# Fitting a minibinder to a surface of mixed chemistry

How do you cover an oily patch of protein without stranding the charged and polar groups around it? Burying hydrocarbon is usually favorable, but a polar group stripped of water needs a new partner. This site on a DUF4406 domain-containing protein from Flavobacterium poses that problem to a 64-residue helical minibinder. All structures and binding effects here come from computation, not experiment.

The target sequence: MKKKIYIAGKITGLPMKETAVKFSTAYQEIKKQGFEPINPVELVQDYLFKHYRLIQLSDNEIWKIAMKECIKALVECDGILLLPCNLESRGATIERNLAQALEIPVFYDINLFKELWNY

The starting binder: NEEREELEEKAKKIEEKIEFFREILGGGGNPEAYEKLAKSPSAWLLLALVNLEDQLEEIKKRLQ

A model of the two together, with the target as the first chain:
């Protein structure tokens, strides 16, 4: 069974194309190294499409839905990969703190997971 | 063939999702409006649209 790695990083306040590329690039690298990547952009995208097609959502509702679905996915992961960001992210900070409390490995470099799990 | 049929079906599903997110976002084209969306929780919607558009482009290249 492949190890699952959650991708954490800043969602807001950066150019959207750059943000999407950062997450998709991490996704492909994790997959290439033999792990199962969990991309929160795609996760939230699919959840919103499936469950909220006919409902208009406020900003607060969007944030709560996104965070709830991301947290549900994170707790099932074997590790969290923190994307580099020079700006603080409220969501990524929450995810990092939760991972630490649950003793889920937190790394900035995929190779540290390979060392940890002897890949 | 089966691979082409599978790609065409995937493209149709992605196009449906793109239409959904474009409708929610309002389809403005105003750079200032997109900049404001990117700073709010609506960034999740804009990221979804960008991600889906990239996926569709990749599929269309494979279908050519």
């Amino acid at each position: 069974m492949k190890k699952k790695i959650y991708i954490a990083g800043k969602i807001t306040g950066l150019p959207m194309k750059e943000t999407a590329v950062k997450f998709s690039t991490a996704y492909q690298e994790i997959k290439k190294q033999g792990f199962e990547p969990i991309n929160p952009v795609e996760l939230v995208q699919d959840y919103l499409f499936k469950h909220y097609r006919l409902i208009q959502l406020s900003d607060n509702e969007i944030w709560k839905i996104a965070m709830k679905e991301c947290i549900k996915a994170l707790v099932e992961c074997d590790g969290i990969l923190l994307l580099p960001c020079n700006l603080e992210s409220r969501g990524a900070t929450i995810e990092r703190n939760l991972a630490q409390a649950l003793e889920i490995p937190v790394f900035y470099d995929i190779n540290l997971f390979k060392e940890l799990w002897n890949y | 063939n089966e691979e082409r049929e599978e790609l065409e079906e995937k493209a149709k599903k992605i196009e449906e999702k793109i239409e959904f997110f474009r409708e929610i976002l309002g389809g403005g084209g105003n750079p200032e409006a997109y900049e404001k969306l990117a700073k709010s929780p609506s960034a999740w919607l804009l990221l979804a649209l960008v991600n889906l558009e990239d996926q569709l482009e990749e599929i269309k290249k494979r279908l050519q």

The binder's first helix lies against target Phe49, its second reaches target Gly13 and Met16, and its third sets Trp44 and Leu47 against a mostly nonpolar surface. Each trial mutates the template, meaning the best design so far. Mutated residues always belong to the binder, and the partners they touch belong to the target.

## The polar contacts and the end of helix 2

What happens with E2M, R22K and N51D? Glu2 and Arg22 make no lasting contact, while Asn51, in helix 3, touches Val41 and hydrogen-bonds to Gln45. Predicted affinity is about unchanged, and the template stays. Asp51 keeps both contacts, so its negative charge appears tolerable despite the nearby target Glu42.

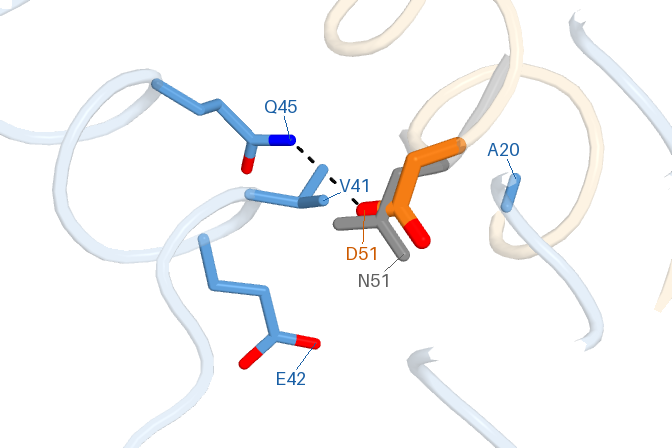
N51D, with the old side chain in gray, the new one in orange, and target Val41, Glu42 and Gln45 in blue. These views use one predicted model apiece and draw its polar contacts as dashes; only those that persist from model to model count as bonds in the text.

How do K17E, A38S and P41S fare? Binder Lys17 forms a salt bridge with Asp46 and touches Phe49, Ala38 meets Gly13 and Met16, and the loop residue Pro41 rests on Asp59, Ile62 and Trp63. Predicted affinity falls sharply. Both serines keep their predecessors' partners, but Glu17 loses the bridge. An acid near target Asp46 may be repelled, and the loop may slacken without proline.

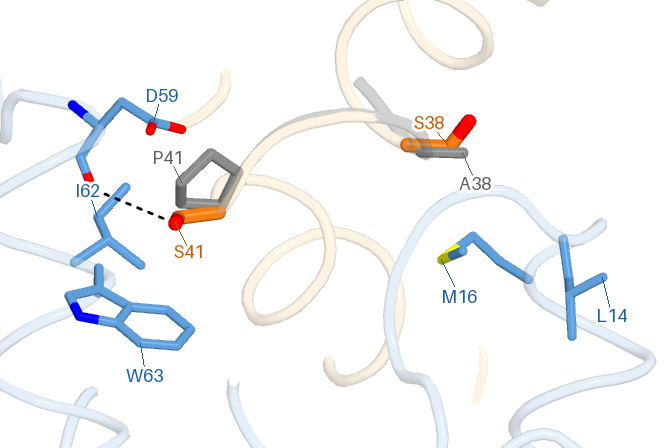
P41S and A38S with target Met16, Asp59, Ile62 and Trp63.

What about A38R, A48S and D54I? Ala38 touches Met16 and shares a backbone hydrogen bond with Gly13, Ala48 lies on Gln45, and Asp54 pairs with target Lys17. The modelled interface improves, and this design becomes the template. Arg38 adds a hydrogen bond to the Gly13 backbone, and binder Tyr34 now packs against Met16 and bonds to its backbone. Ser48 stays on Gln45, while Ile54 only grazes the target. Better anchoring of helix 2 plausibly outweighs the lost salt bridge, though no single mutation can take the credit.

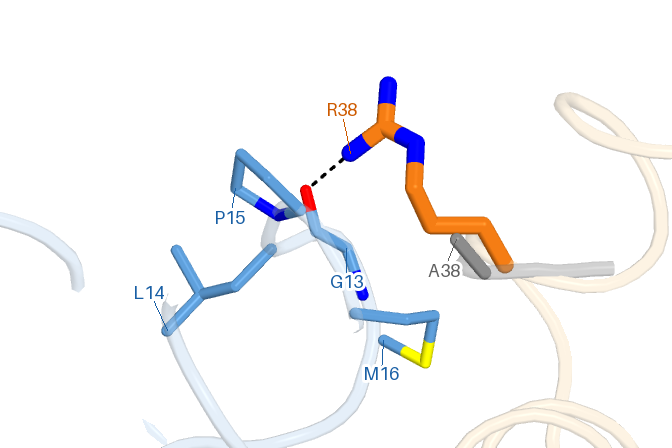
A38R beside target Gly13, Leu14, Pro15 and Met16.

## The loop and the aromatic face of helix 1

What follows from K17V, P41N and A43L? Binder Lys17 meets Asp46 and Phe49, Pro41 covers the patch around Ile62, and Ala43 touches Met16 from the start of helix 3. The set is predicted to be severely damaging. Leu43 reaches Ile11, but Val17 cannot form the salt bridge, Asn41 merely brushes Asp59, and binder Tyr34 leaves Met16. Lost packing along the loop is one likely cause.

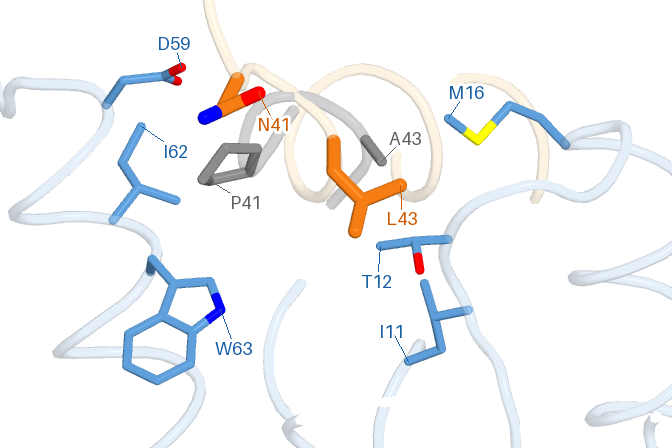
A43L and P41N with target Ile11, Met16, Asp59 and Ile62.

How does the template respond to S40H, P41I and N51S? Ser40 skims Thr12 and Asp59, Pro41 sits on Asp59, Ile62 and Trp63, and Asn51 bonds to Gln45. Predicted affinity decreases. His40 finds no stable partner, Ile41 hardly reaches Asp59, and Ser51 loses the hydrogen bond. Since isoleucine is also nonpolar, proline's ring shape may matter more than its greasiness.

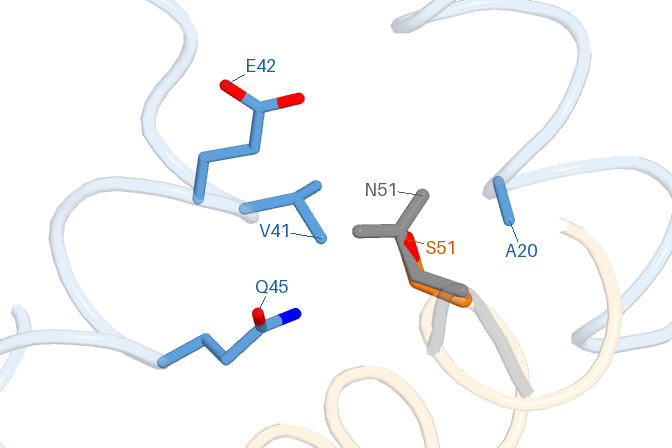
N51S near target Ala20, Val41 and Gln45.

What do F20Y, R38M and A43L do together? Phe20 lies against Leu48, Phe49, Tyr52 and Arg53, Arg38 holds Gly13 and Met16, and Ala43 also touches Met16. They are predicted to weaken binding. Tyr20 trades some packing for hydrogen bonds to the target backbone and Leu43 gains neighbors, but Met38 loses touch and binder Tyr34 releases Met16. The new contacts probably do not repay the loosening of helix 2.

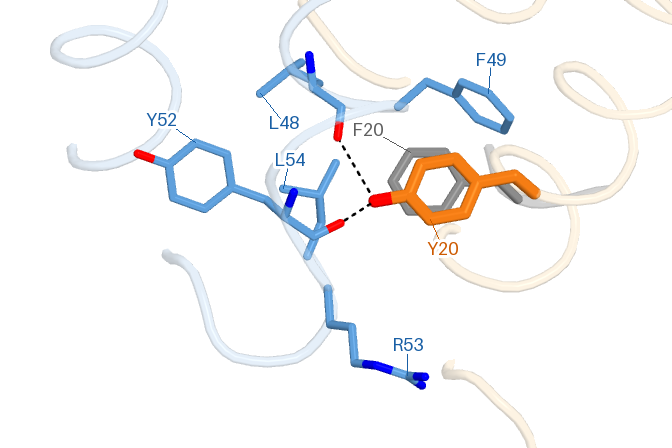
F20Y among target Leu48, Phe49, Tyr52 and Arg53.

And if F20Y comes with V50L and I54W? Phe20 occupies the patch around Phe49, Val50 touches target Met16 and Lys17, and Ile54 skims target Lys17, Ala20 and Val21. The modelled interface deteriorates. Tyr20 keeps its packing while adding hydrogen bonds, and Trp54 reaches Val21 and Ser24. However, Leu50 retains only Met16, which binder Tyr34 abandons. Extra bulk on helix 3 may unseat helix 2.

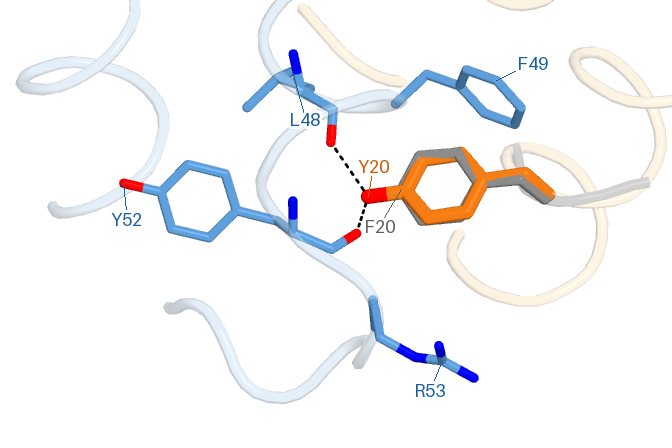
F20Y with target Leu48, Phe49, Tyr52 and Arg53.

## Along helix 3

What is the effect of G28D, N51D and Q55K? Gly28 has no regular partner, Asn51 bonds to Gln45, and Gln55 bonds to Glu42. The trio is predicted to be tolerated, with no clear gain, so the template stands. Asp51 keeps its hydrogen bond, and Lys55 forms a salt bridge with Glu42, perhaps offsetting repulsion between the acids. Binder Tyr34 leaves Met16 here too, so that loss need not always be costly.

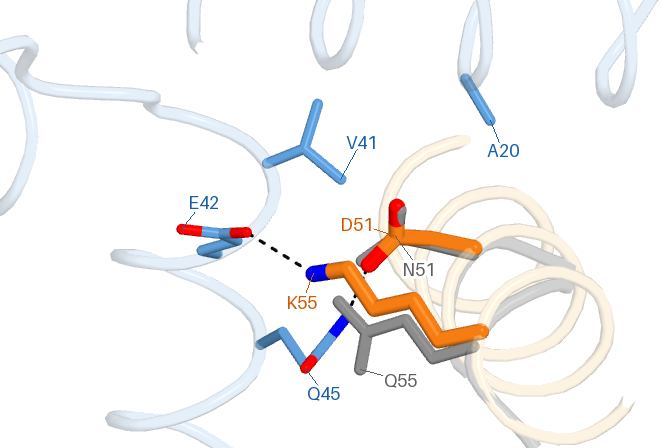
N51D and Q55K near target Val41, Glu42 and Gln45.

Where do R38K, L47Q and L52F lead? Arg38 bonds to Gly13, Leu47 nestles among Ile11, Met16, Thr19, Ala20 and Val41, and Leu52 touches Gln45. Predicted affinity falls steeply. Phe52 stays on Gln45, but Lys38 detaches despite keeping the positive charge. Gln47 bonds to the Met16 backbone while giving up Ile11, Ala20 and Val41. A polar amide probably suits this oily hollow poorly.

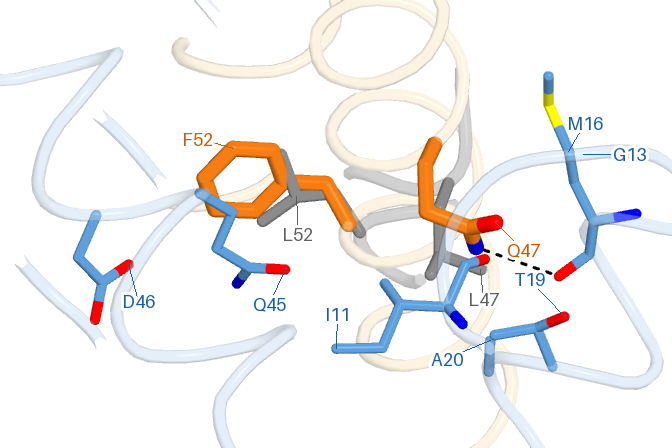
L47Q and L52F with target Ile11, Met16, Thr19 and Gln45.

What comes of K17Y, L46V and S48N? Binder Lys17 engages Asp46 and Phe49, Leu46 touches Met16, and Ser48 lies on Gln45. The combination is predicted to weaken binding greatly. The binder cannot be placed reliably on the target, so there are no trustworthy contacts to explain why.

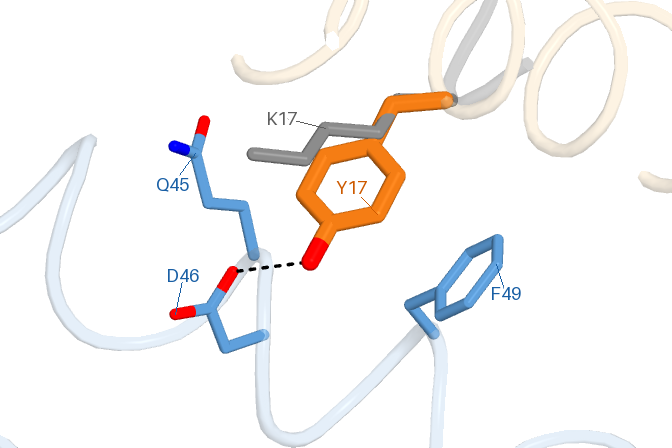
K17Y with target Gln45, Asp46 and Phe49.

How about W44I, V50Y and Q55R? Trp44 spans Ile11, Pro40, Val44, Ala66 and Cys70, Val50 meets target Met16 and Lys17, and Gln55 bonds to Glu42. Predicted affinity decreases. Tyr50 keeps the same partners and Arg55 gains a salt bridge, but Ile44 reaches only target Val44. Isoleucine likely leaves empty much of the space that the broad indole ring fills.

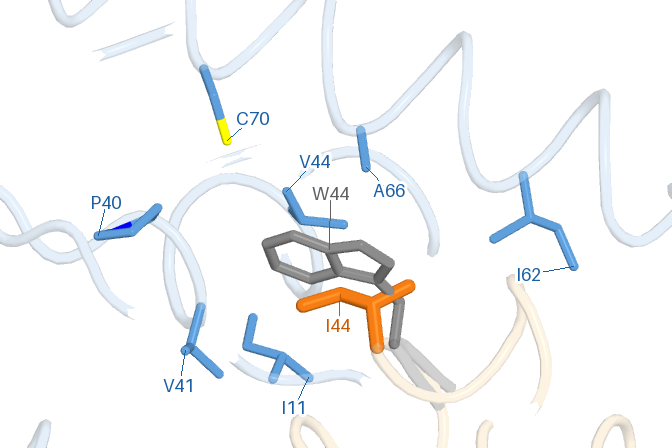
W44I among target Ile11, Pro40, Val44, Ala66 and Cys70.

## The start of helix 3 and the surface around target Met16

What changes with K39L, P41Y and A43V? Lys39 grazes Thr12 and Gly13, Pro41 rests on Asp59, Ile62 and Trp63, and Ala43 meets Met16. These mutations are predicted to be damaging. Val43 adds Thr12, but Leu39 has no lasting contact and Tyr41 only skims Asp59. This again suggests that proline helps seat the loop, although its replacement never comes alone.

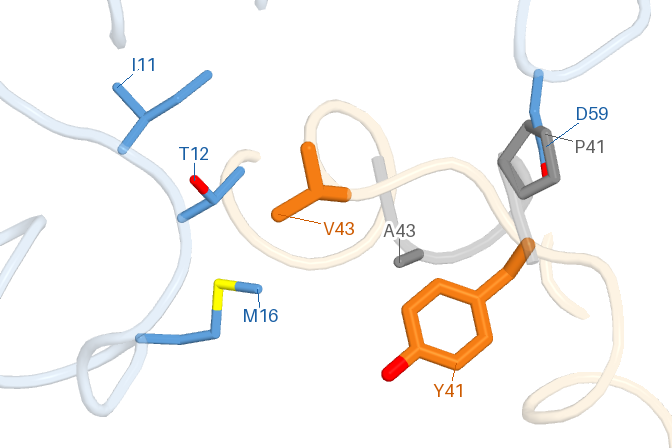
P41Y and A43V, with the old binder laid onto the new pose, near target Thr12, Met16 and Asp59.

Do E5K, S42R and A43S shift the balance? Glu5 has no steady partner, Ser42 hydrogen-bonds to Asp59, and Ala43 touches Met16. The modelled interface deteriorates. Arg42 gains a salt bridge with Asp59 and a bond to the Leu57 backbone, yet Ser43 scarcely meets Met16 and binder Leu47 loses Ile11. Polar gains in the loop may not cover the lost nonpolar packing.

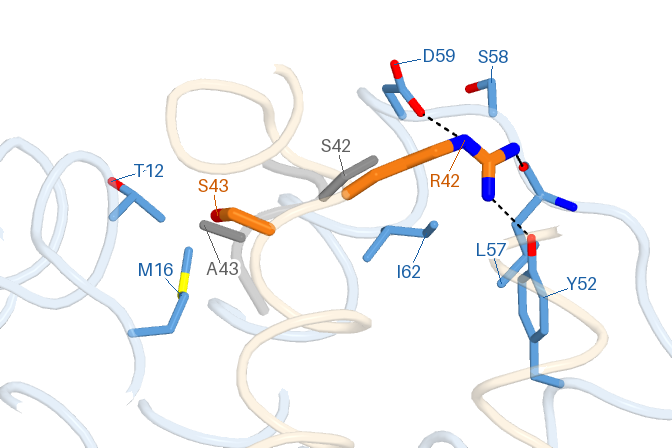
S42R and A43S with target Met16, Leu57 and Asp59.

What if A43G and L45A accompany L47F? Ala43 touches Met16, Leu45 leans on Ile62, and Leu47 fills the hollow between Ile11 and Val41. There is a large decrease in predicted affinity. Phe47 keeps leucine's partners and adds Phe23, but Gly43 makes only glancing contacts and Ala45 loses Ile62. Trimming these side chains probably costs packing, and glycine may also destabilize the helix.

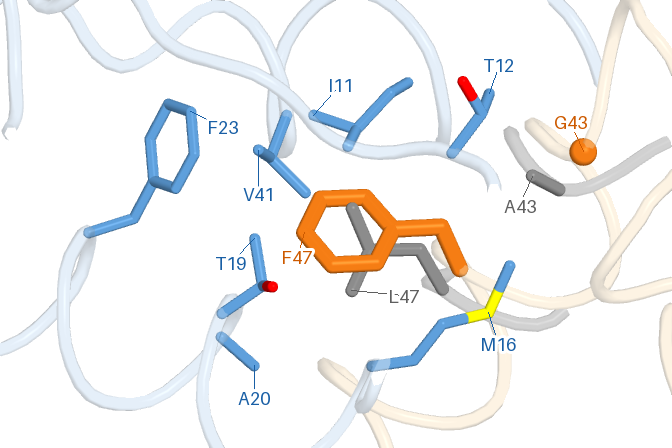
L47F and A43G with target Ile11, Met16, Phe23 and Val41.

How does L47F fare alongside E16M and R38S? Leu47 sits in its hollow, Glu16 touches Phe49, and Arg38 holds Gly13 and target Met16. Predicted affinity falls. Phe47 again reaches Phe23, while the new methionine only brushes Phe49. Ser38 keeps the backbone bond to Gly13, but it leaves target Met16, as do binder Tyr34 and Ala43. The larger ring may displace its neighbors, though losing arginine could equally be responsible.

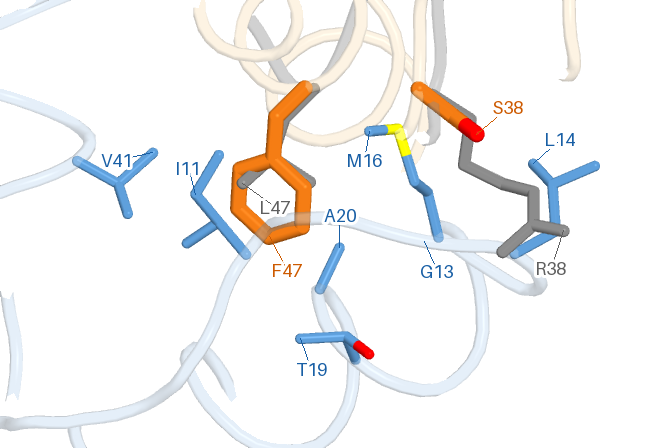
L47F and R38S near target Gly13, Leu14, Met16 and Val41.

What do the alanines of R38A, L47A and S48A bring? Arg38 and Leu47 both touch Met16, among other partners, and Ser48 meets Gln45. They are predicted to weaken binding. Ala48 still touches Gln45, but Ala38 shifts its packing to Leu14 and Ala47 retains only Val41. An underfilled hollow is a likely contributor, along with the return of position 38 to its starting residue.

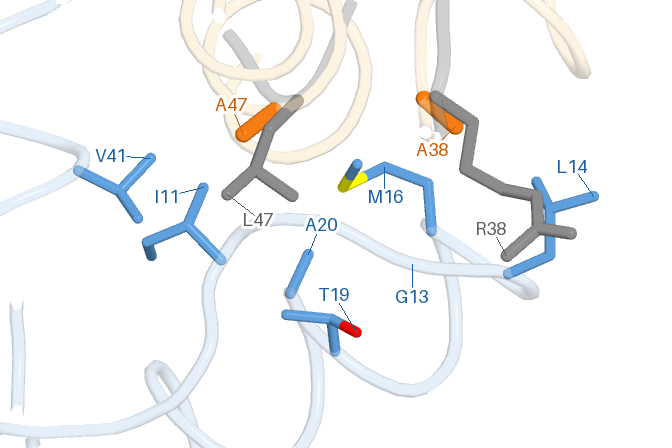
R38A and L47A with target Gly13, Leu14, Met16 and Val41.

## Around target Gln45, Phe49 and Ile62

What results from K17H, S42Y and L52G? Binder Lys17 pairs with Asp46 and touches Phe49, Ser42 bonds to Asp59, and Leu52 rests on Gln45. Predicted affinity rises, and all three mutations enter the template. His17 hydrogen-bonds to Gln45 while lying against Asp46 and Phe49, Tyr42 settles on Ile62, and Gly52 hardly contacts Gln45. Elsewhere, binder Glu23 pairs with Arg53 and binder Trp44 gains Trp63. The new rings may fit this surface better, and the salt bridge from position 17 appears dispensable in this setting.

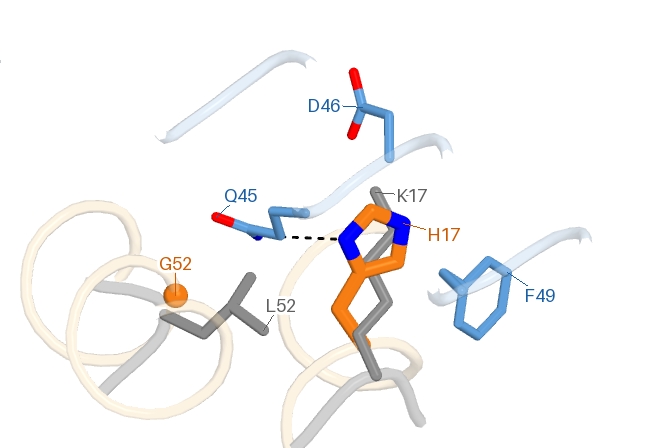
K17H and L52G beside target Gln45, Asp46 and Phe49.

How do H17K, F21Y and I24R play out? His17 bonds to Gln45, Phe21 covers Gln45, Leu48 and Phe49, and Ile24 lies on Tyr52 and Arg53. The modelled interface deteriorates badly. Binder Lys17 touches Phe49 without recovering its salt bridge, Tyr21 bonds to the Leu48 backbone, and Arg24 moves to Ile55. Binder Glu23 also loses Arg53. Repulsion between Arg24 and target Arg53, or the added hydroxyl, may shift helix 1.

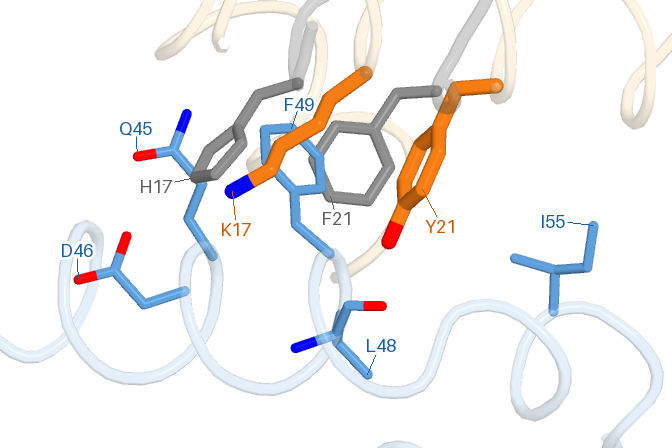
F21Y and H17K with target Gln45, Leu48, Phe49 and Ile55.

And what of F21Y with Y42R and A43S? Phe21 lies across Gln45, Leu48 and Phe49, Tyr42 rests on Ile62, and Ala43 grazes Met16. The set is predicted to be damaging. Tyr21 bonds to the backbones of Gln45 and Phe49 but packs only against Leu48, Arg42 exchanges Ile62 for a salt bridge with Asp59, and Ser43 stays marginal. Once more, polar contacts seem a poor exchange for packing.

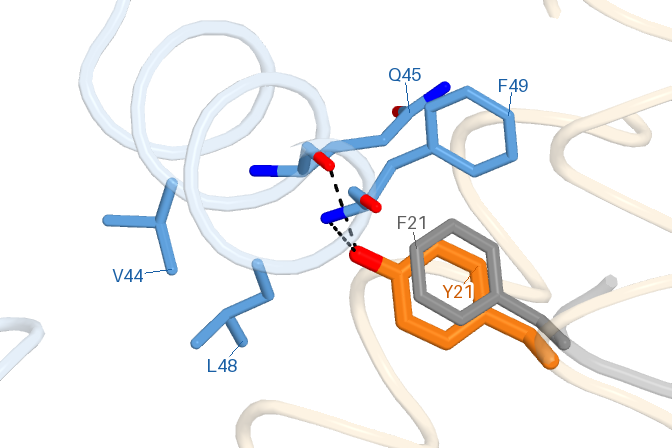
F21Y near target Val44, Gln45, Leu48 and Phe49.

## What this target wants from a binder

The best design carries K17H, A38R, S42Y, A48S, L52G and D54I. Its predicted affinity is far above that of the starting binder, and its interface is modelled with confidence.

Its sequence: NEEREELEEKAKKIEEHIEFFREILGGGGNPEAYEKLRKSPYAWLLLSLVNGEIQLEEIKKRLQ

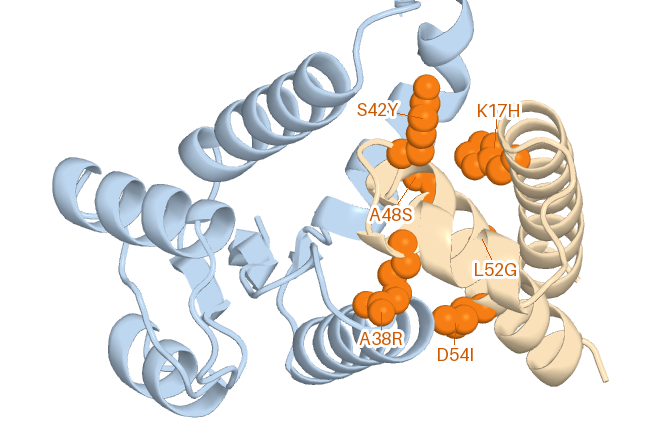
The whole final complex, with the target in pale blue, the binder in pale orange, and side chains that differ from the start as orange spheres.

The predictions favor a closely fitted nonpolar center on helix 3: a broad aromatic ring at binder position 44 and leucine at 47, flanked by Leu45, Leu46 and Val50. On helix 1 they favor Phe20, Phe21 and Ile24 against the target surface around Phe49 and Tyr52. Proline at binder position 41 and alanine at 43 also look worth keeping, since every set that replaces either lowers predicted affinity.

Around that center, the favored design places Tyr34 and Arg38 on target Met16 and Tyr42 on target Ile62, while His17, Asn51 and Gln55 offer hydrogen bonds to target Gln45. Binder positions 51 and 55 appear able to accept charge when their polar contacts survive.

The predictions discourage shrinking binder Trp44, making position 47 polar, tiny or aromatic, adding hydroxyls at 20 or 21, and giving up packing to gain a salt bridge. Because the mutations come in groups, each of these preferences remains an inference about its position.